Client: The site has a lysine on a helix, flanked by a glutamate and a threonine. The target is a Halobacterial output domain-containing protein from Pseudoalteromonas: MEVRFEKTSIITLESLREPVLSEVSDALYALQAAPNIEALVSVLGDDVELVDDMHFNIAIKLNYQHVAACLKVELKNNEEVIVTLNSYD

My starting antibody Fv is: VH: QVQLQQSGSEMARPGASVKLPCKASGDSSFLDVYHWVKQRHGHGPEWIGNIYPQIFYINYAEKFKNKVTLTVDRSSRTVYMHLSRLTSEDSAVYYCTRYSGLTYSQYWGQGTSLTVSS VL: DILMTQTPLSLPVSLGDQASISCRSSQNLLESDGYSYLEWYLQRPGQSPKLLIYKVSNRYSGVPDRFSGSGSGTDFTLKISRVEAEDLGIYYCFQQYDDYYTFGGGTKLEIK

Folding the sequences together gives this model.
Amino acid sequence: MEVRFEKTSIITLESLREPVLSEVSDALYALQAAPNIEALVSVLGDDVELVDDMHFNIAIKLNYQHVAACLKVELKNNEEVIVTLNSYD
Amino acid sequence: QVQLQQSGSEMARPGASVKLPCKASGDSSFLDVYHWVKQRHGHGPEWIGNIYPQIFYINYAEKFKNKVTLTVDRSSRTVYMHLSRLTSEDSAVYYCTRYSGLTYSQYWGQGTSLTVSS
Amino acid sequence: DILMTQTPLSLPVSLGDQASISCRSSQNLLESDGYSYLEWYLQRPGQSPKLLIYKVSNRYSGVPDRFSGSGSGTDFTLKISRVEAEDLGIYYCFQQYDDYYTFGGGTKLEIK
């Protein structure tokens, strides 16, 4: 899927540091490589939370399921999404 | 001090492909986003796309999605722009720029002049 | 895509004049954080564009205070209070709404 970030998320992306940076990068790779949400769920499993027909979330988990960040995804069409990135320190 | 090193001139034939380098010297973290801008002689600049060197996120303008591929070599701190199926309309100066939305720091390469001709 | 329309296309001036350049977007550029991410660039012949103004009204480091930006929504203005020879060239507005990026068509500031 084609990914674009909500503007405030660009600033958050620039502030990321390890270990969260690599986990966000891996989630973004999976999101971009997936042709649709069904394929994404087959790769990421329970890290994907469906919200409604046009919205889903990807949890960024560190060791032992600590959620350090979240990608909030809005489907604009079948191939394009707008993403908001929240970092929880 | 960050410097962006681009090749000065590139020549190619129609139908060929070219790979334009943008080498970042002095950028120890290599974290900020890199943008590419096209400017044809006598025309305004056009945004092509951007790439985050440390994150799997690449963004293209719609016009360039089927023309351009951006890649990065982290070990050499070099961003590449790949142009395919070249035509005379691809003849332009191509700038790379490093930009931070946090500090608004901005660095421009001097541009690569690409000439596509028989 | 978001279209950016600049007026005028050419602005002839005498040195010391005030200059005013307009940029209009095809949609509102206000982000959810309350800012519009609109920038102004100057390109002199044979050079890359140089950032002058970011987030509508903030001068970039080293930019003289004779440059000022204003506007909101879809309408933005760059003003030069006293034009100097180094200010001649082509001015571009540039927008970054939700990771969409568009330059304006340009305004050439030139001597009468």

Consultant: That lysine is K7. Nearby are the R4 and F5 strand, hydrophobic I10 and L13, and acidic E14. Numbering is sequential along each chain; antibody residues carry VH or VL, and unmarked ones are the target's. The structures are models, so every effect on binding is a prediction, not a measurement.

Client: With the start as the reference, what about VH Y57S with VL D33T and Y100R?

Consultant: This mutant scores far below it. In the reference, VH Y57 lies against V3 and F5, VL D33 against T8, and VL Y100 against R4. Serine lacks the ring, and arginine may repel R4, but no reliable pose emerges to check this.

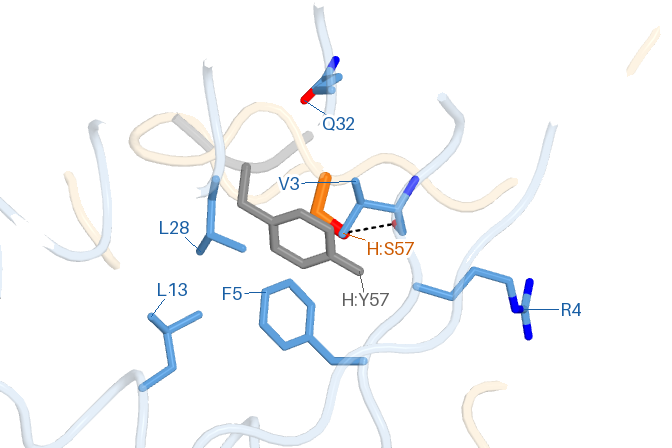
VH Y57S near V3, R4 and F5, with the old side chain gray, the new orange and target residues blue. Only one of the repeated predictions is pictured each time, with dashes for its possible hydrogen bonds; the discussion ignores those that don't recur across predictions.

Client: VH F56L and N59E with VL Y100K?

Consultant: They are predicted to diminish binding sharply. VH F56 normally rests on Y29, and VH N59 hydrogen-bonds to R4. Lysine at VL 100 could also repel R4, though the mutant's placement is too uncertain to tell.

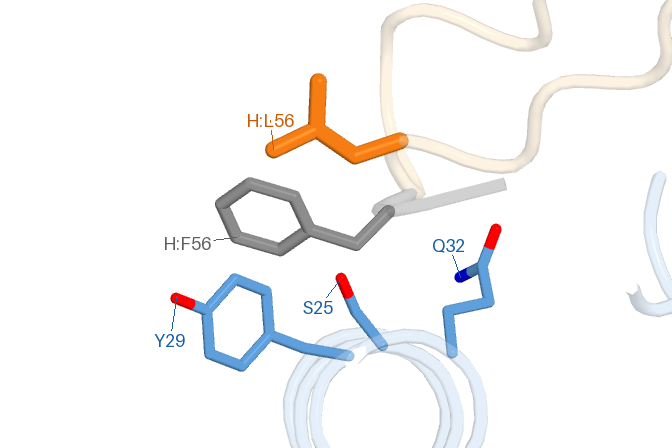
VH F56L overlaid on the reference pose, near S25, Y29 and Q32.

Client: VH Y57L and L102H with VL S32Y?

Consultant: Far inferior by the score, again without a dependable pose. The changes replace the ring against F5, the leucine against I11 and the serine bonded to E6; any could be responsible.

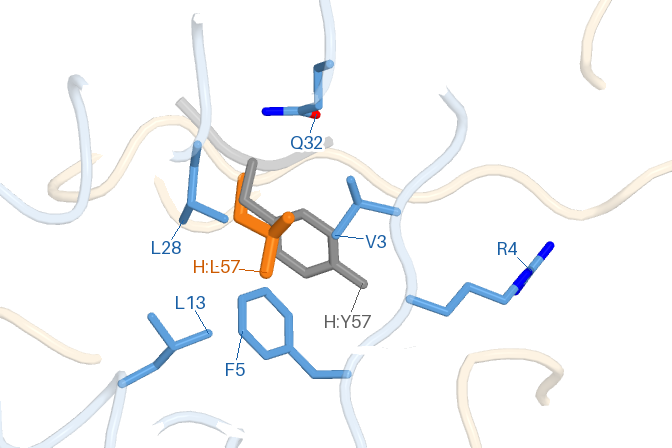
VH Y57L overlaid on the reference pose, near V3, R4 and F5.

Client: VH S29F alone?

Consultant: It is expected to hurt badly. This CDR-H1 serine has no consistent target contact, and the mutant has no trustworthy pose, so contacts offer no explanation. The bulky ring might disturb the loop.

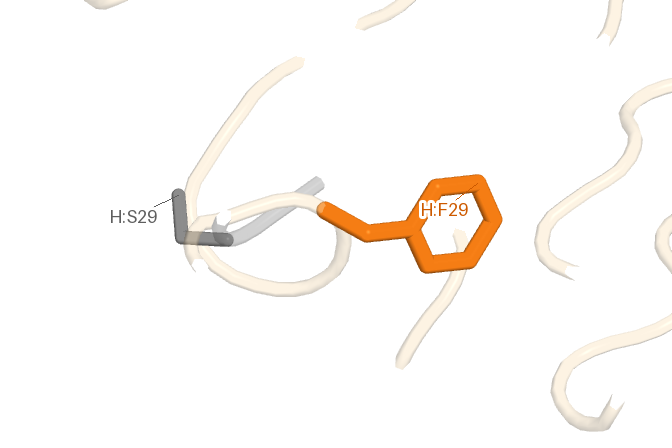
VH S29F, with no target residue close enough to draw.

Client: VH I55V and G101E with VL D99E?

Consultant: This mutant scores above the reference and replaces it. In CDR-H3, VH E101 keeps the backbone bond to E14 while adding a salt bridge to K7 and packing on I10, plausibly a gain from complementary charge. VH V55 retains L13 and S25 and adds L21. VL E99 trades a backbone bond to R4 for contact with I10.

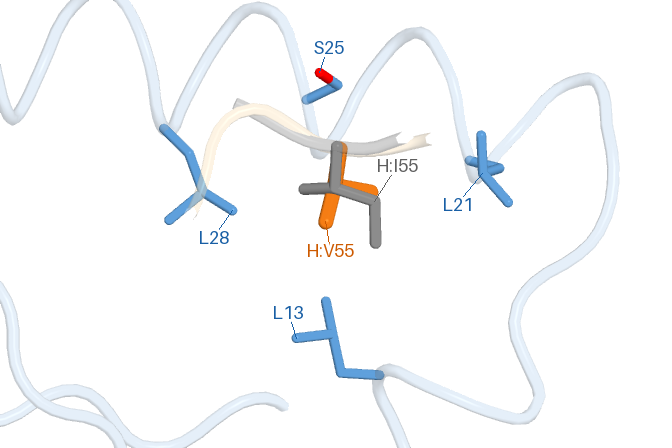
VH I55V among L13, L21, S25 and L28.

Client: VH Y57L with VL E31I and D98G?

Consultant: Together they are expected to reduce affinity. VH L57 still touches V3 and F5, but cannot make the tyrosine's hydrogen bond to the F5 backbone. VL I31 stays against K7, while VL G98 loses the bond to K7's backbone. The missing polar contacts may be the cost.

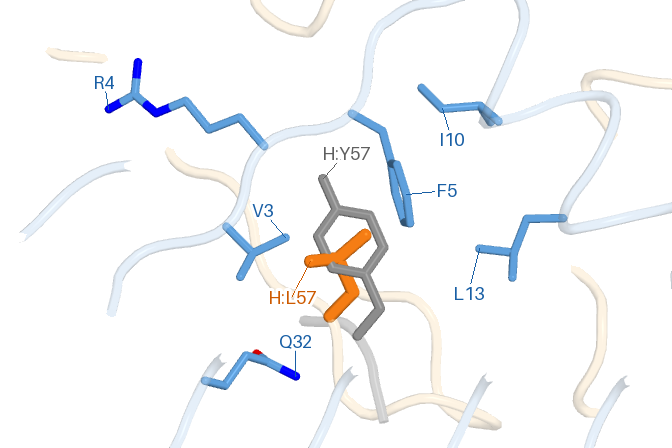
VH Y57L near V3, F5 and I10.

Client: VH Y52F?

Consultant: It is predicted to boost binding and becomes the reference. Either CDR-H2 ring packs against I10 and L13, so this hydrophobic patch probably prefers one without a hydroxyl. VL Y100 also gains a hydrogen bond to R4.

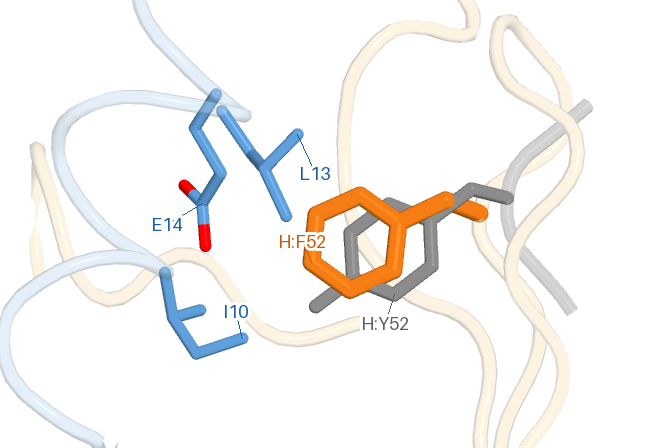
VH Y52F beside I10, L13 and E14.

Client: VH D32E and F56N with VL E31Y?

Consultant: Superior by the score, so all are carried forward. VL Y31 removes an acid near E6, hydrogen-bonds to E6 and the K7 backbone, and covers K7 and T8. VH N56 gives up packing on Y29 and the S25 bond, but adds a side-chain bond to Q32. VH E32 now touches E14 despite their like charge. Elsewhere, VL E99 forms a salt bridge with R4, while VH K65 loses its bridge to E2. No single change can take the credit.

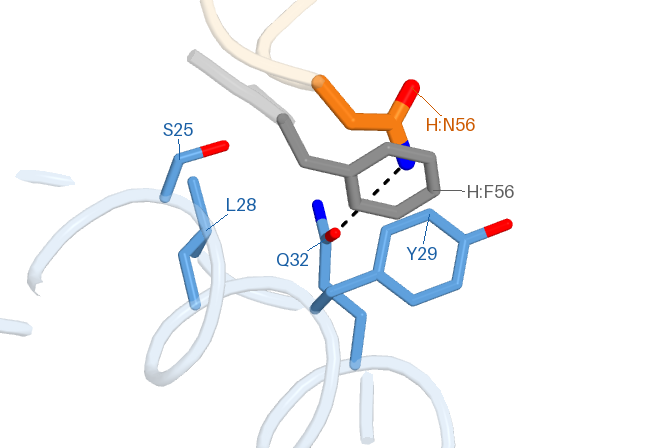
VH F56N near S25, L28, Y29 and Q32.

Client: VL Y37K, Q96T and Y97D?

Consultant: The mutant scores below the reference. VL K37 loses the tyrosine's packing on K7, perhaps repelled by its charge. VL T96 keeps the backbone bond to K7, and VL 97 remains peripheral. VH L102 also loses its hold on I11 and E14.

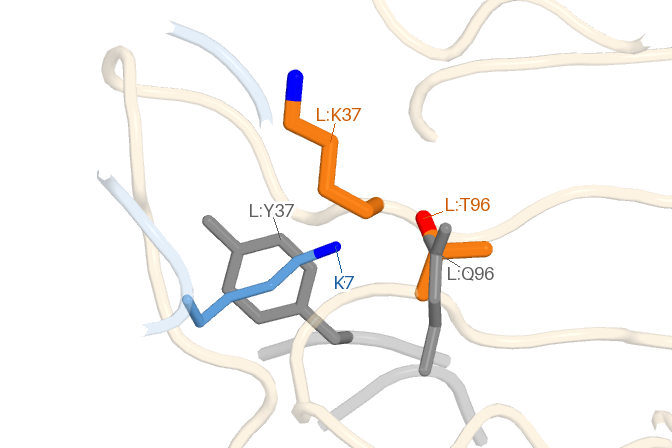
VL Q96T and Y37K around K7.

Client: VH L31G and E32S with VL E99T?

Consultant: The score is essentially unchanged, and the reference stays. VH G31 loses contact with R17, and VL T99 touches R4 without a salt bridge. VH S32 replaces a like-charge pairing with a hydrogen bond to E14, which may compensate.

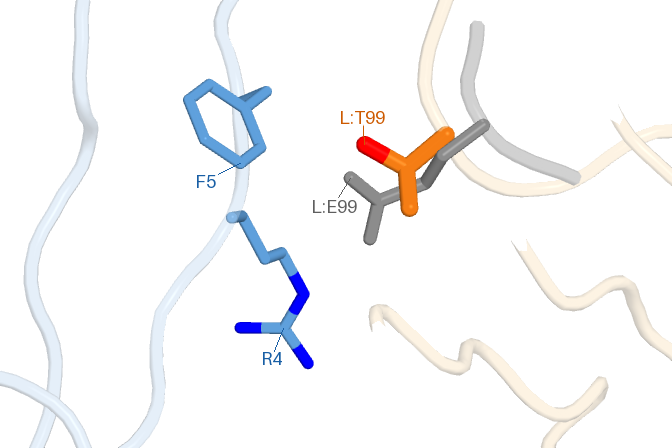
VL E99T beside R4 and F5.

Client: VH N56G and Y57Q with VL Y31F?

Consultant: Expect a large reduction in affinity. VH G56 loses the bonds to Q32. VH Q57 still bonds to the F5 backbone but no longer packs on F5 or L13. VL F31, lacking the hydroxyl, keeps only its packing on K7. Both ring bulk and polar groups seem to matter.

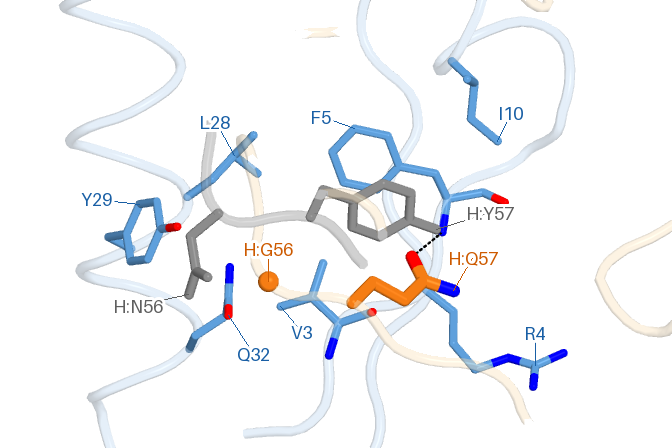
VH Y57Q and N56G near R4, F5, Y29 and Q32.

Client: VH E32G, Y99D and S100H?

Consultant: They are expected to hurt. VH H100 leans on E14 without the serine's hydrogen bond, and VH G32 hardly reaches it. VH D99 remains marginal, though its charge may be unwelcome near E14.

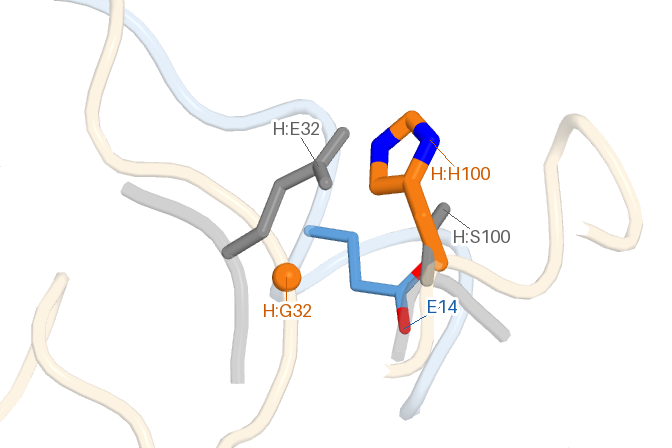
VH E32G and S100H beside E14.

Client: VH L31G and S100E with VL E99D?

Consultant: This mutant scores far below the reference. VH E100 loses the bond to E14, probably because acid faces acid. The shorter VL D99 bonds to the F5 backbone, leaving the R4 salt bridge to VL D98. VH G31 loses R17, but that change also appeared in a neutral mutant.

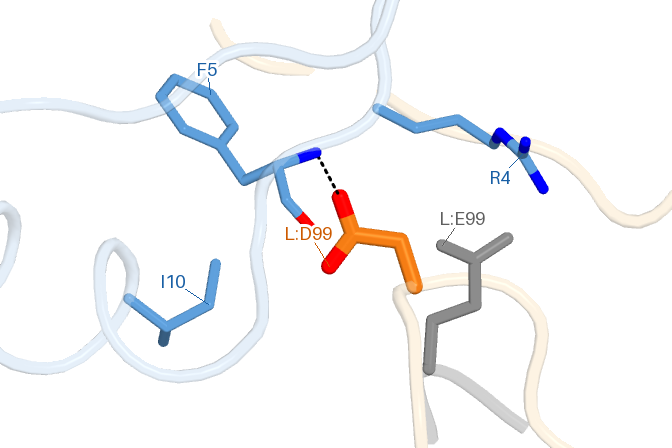
VL E99D near R4, F5 and I10.

Client: VL Y97R, Y100S and Y101W?

Consultant: Inferior by the score. In CDR-L3, VL S100 loses the hydrogen bond to R4, and VL W101 loses a glancing contact with K7. VL R97 only grazes K7, but brings positive charge toward it.

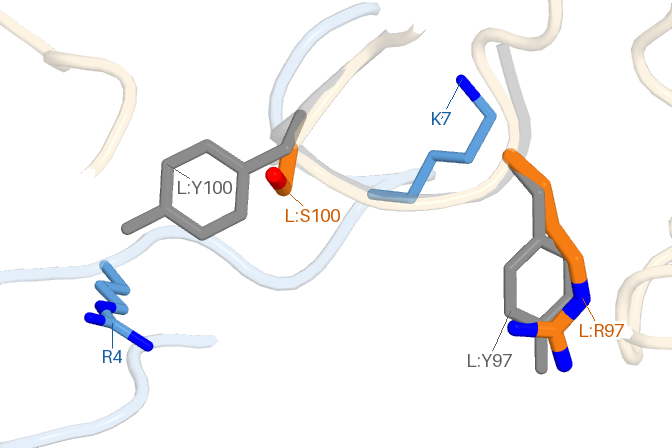
VL Y100S and Y97R near R4 and K7.

Client: VH F52Y, V55I and E101F?

Consultant: A steep fall in binding is predicted. VH F101 packs on I10 and E14 but cannot form the K7 salt bridge. VH Y52 restores the less favored hydroxyl and loses L13. VH I55 adds contact with L28, evidently not enough to compensate.

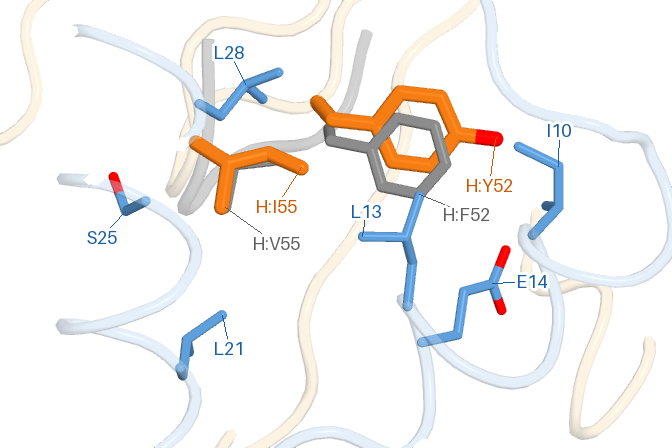
VH V55I and F52Y near I10, L13, S25 and L28.

Client: VL Y31H, Y37D and E99D?

Consultant: They are expected to reduce affinity greatly. VL D37 gains a salt bridge to K7, but VL H31 loses the tyrosine's hydrogen bonds and T8 contact, and VL D99 scarcely reaches R4. Those losses apparently outweigh the new charge pair.

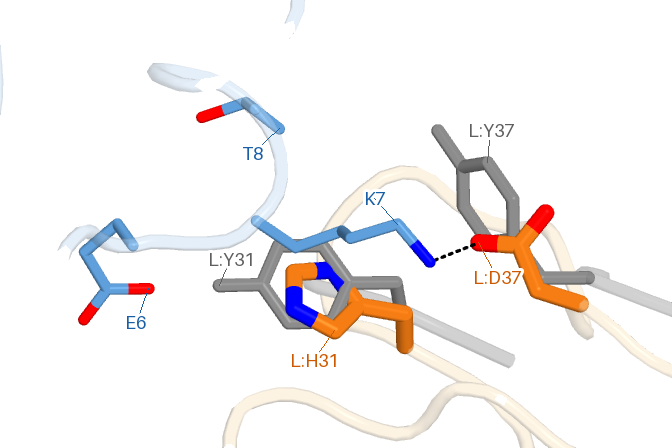
VL Y31H and Y37D around E6, K7 and T8.

Client: VH Y99Q with VL Y100G and Y101W?

Consultant: The mutant scores about level with the reference, which stays. None of the new residues holds a steady contact. VL G100 gives up the bond to R4, but VL D98 gains a salt bridge there, perhaps standing in for it.

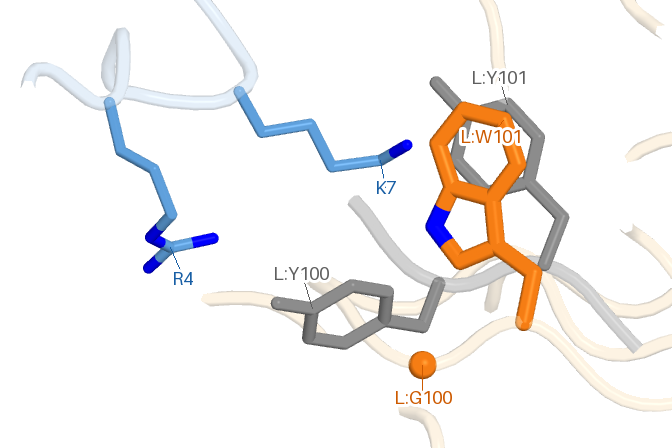
VL Y100G and Y101W near R4 and K7.

Client: Which design is best overall?

Consultant: The one carrying VH D32E, Y52F, I55V, F56N and G101E with VL E31Y and D99E. It scores far above the start, with a confidently modeled interface: VH: QVQLQQSGSEMARPGASVKLPCKASGDSSFLEVYHWVKQRHGHGPEWIGNIFPQVNYINYAEKFKNKVTLTVDRSSRTVYMHLSRLTSEDSAVYYCTRYSELTYSQYWGQGTSLTVSS VL: DILMTQTPLSLPVSLGDQASISCRSSQNLLYSDGYSYLEWYLQRPGQSPKLLIYKVSNRYSGVPDRFSGSGSGTDFTLKISRVEAEDLGIYYCFQQYDEYYTFGGGTKLEIK

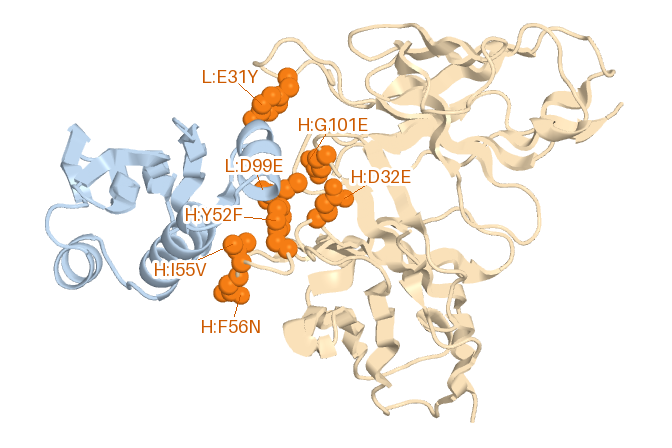
The final complex, target pale blue and antibody pale orange, with side chains that differ from the start as orange spheres.

Client: What does this target want from a binder?

Consultant: The predictions favor surrounding K7 with glutamate at VH 101 and tyrosines at VL 31 and 37. The I10 and L13 patch suits hydrophobic side chains, VH F52 and V55, with VH L102 on I11 and VH Y57 supplying both a ring and a hydroxyl at F5. E14 suits a small hydrogen-bond donor at VH 100, and Q32 a polar partner such as VH N56. R4 pairs with VL E99, although mutants with threonine there or glycine at VL 100 hold level.

The predictions argue against positive charge near K7 or R4, an acid at VH 100, a hydroxyl on the VH 52 ring and phenylalanine at VH 29. Only the last two were tested alone; the rest is inferred from combined changes.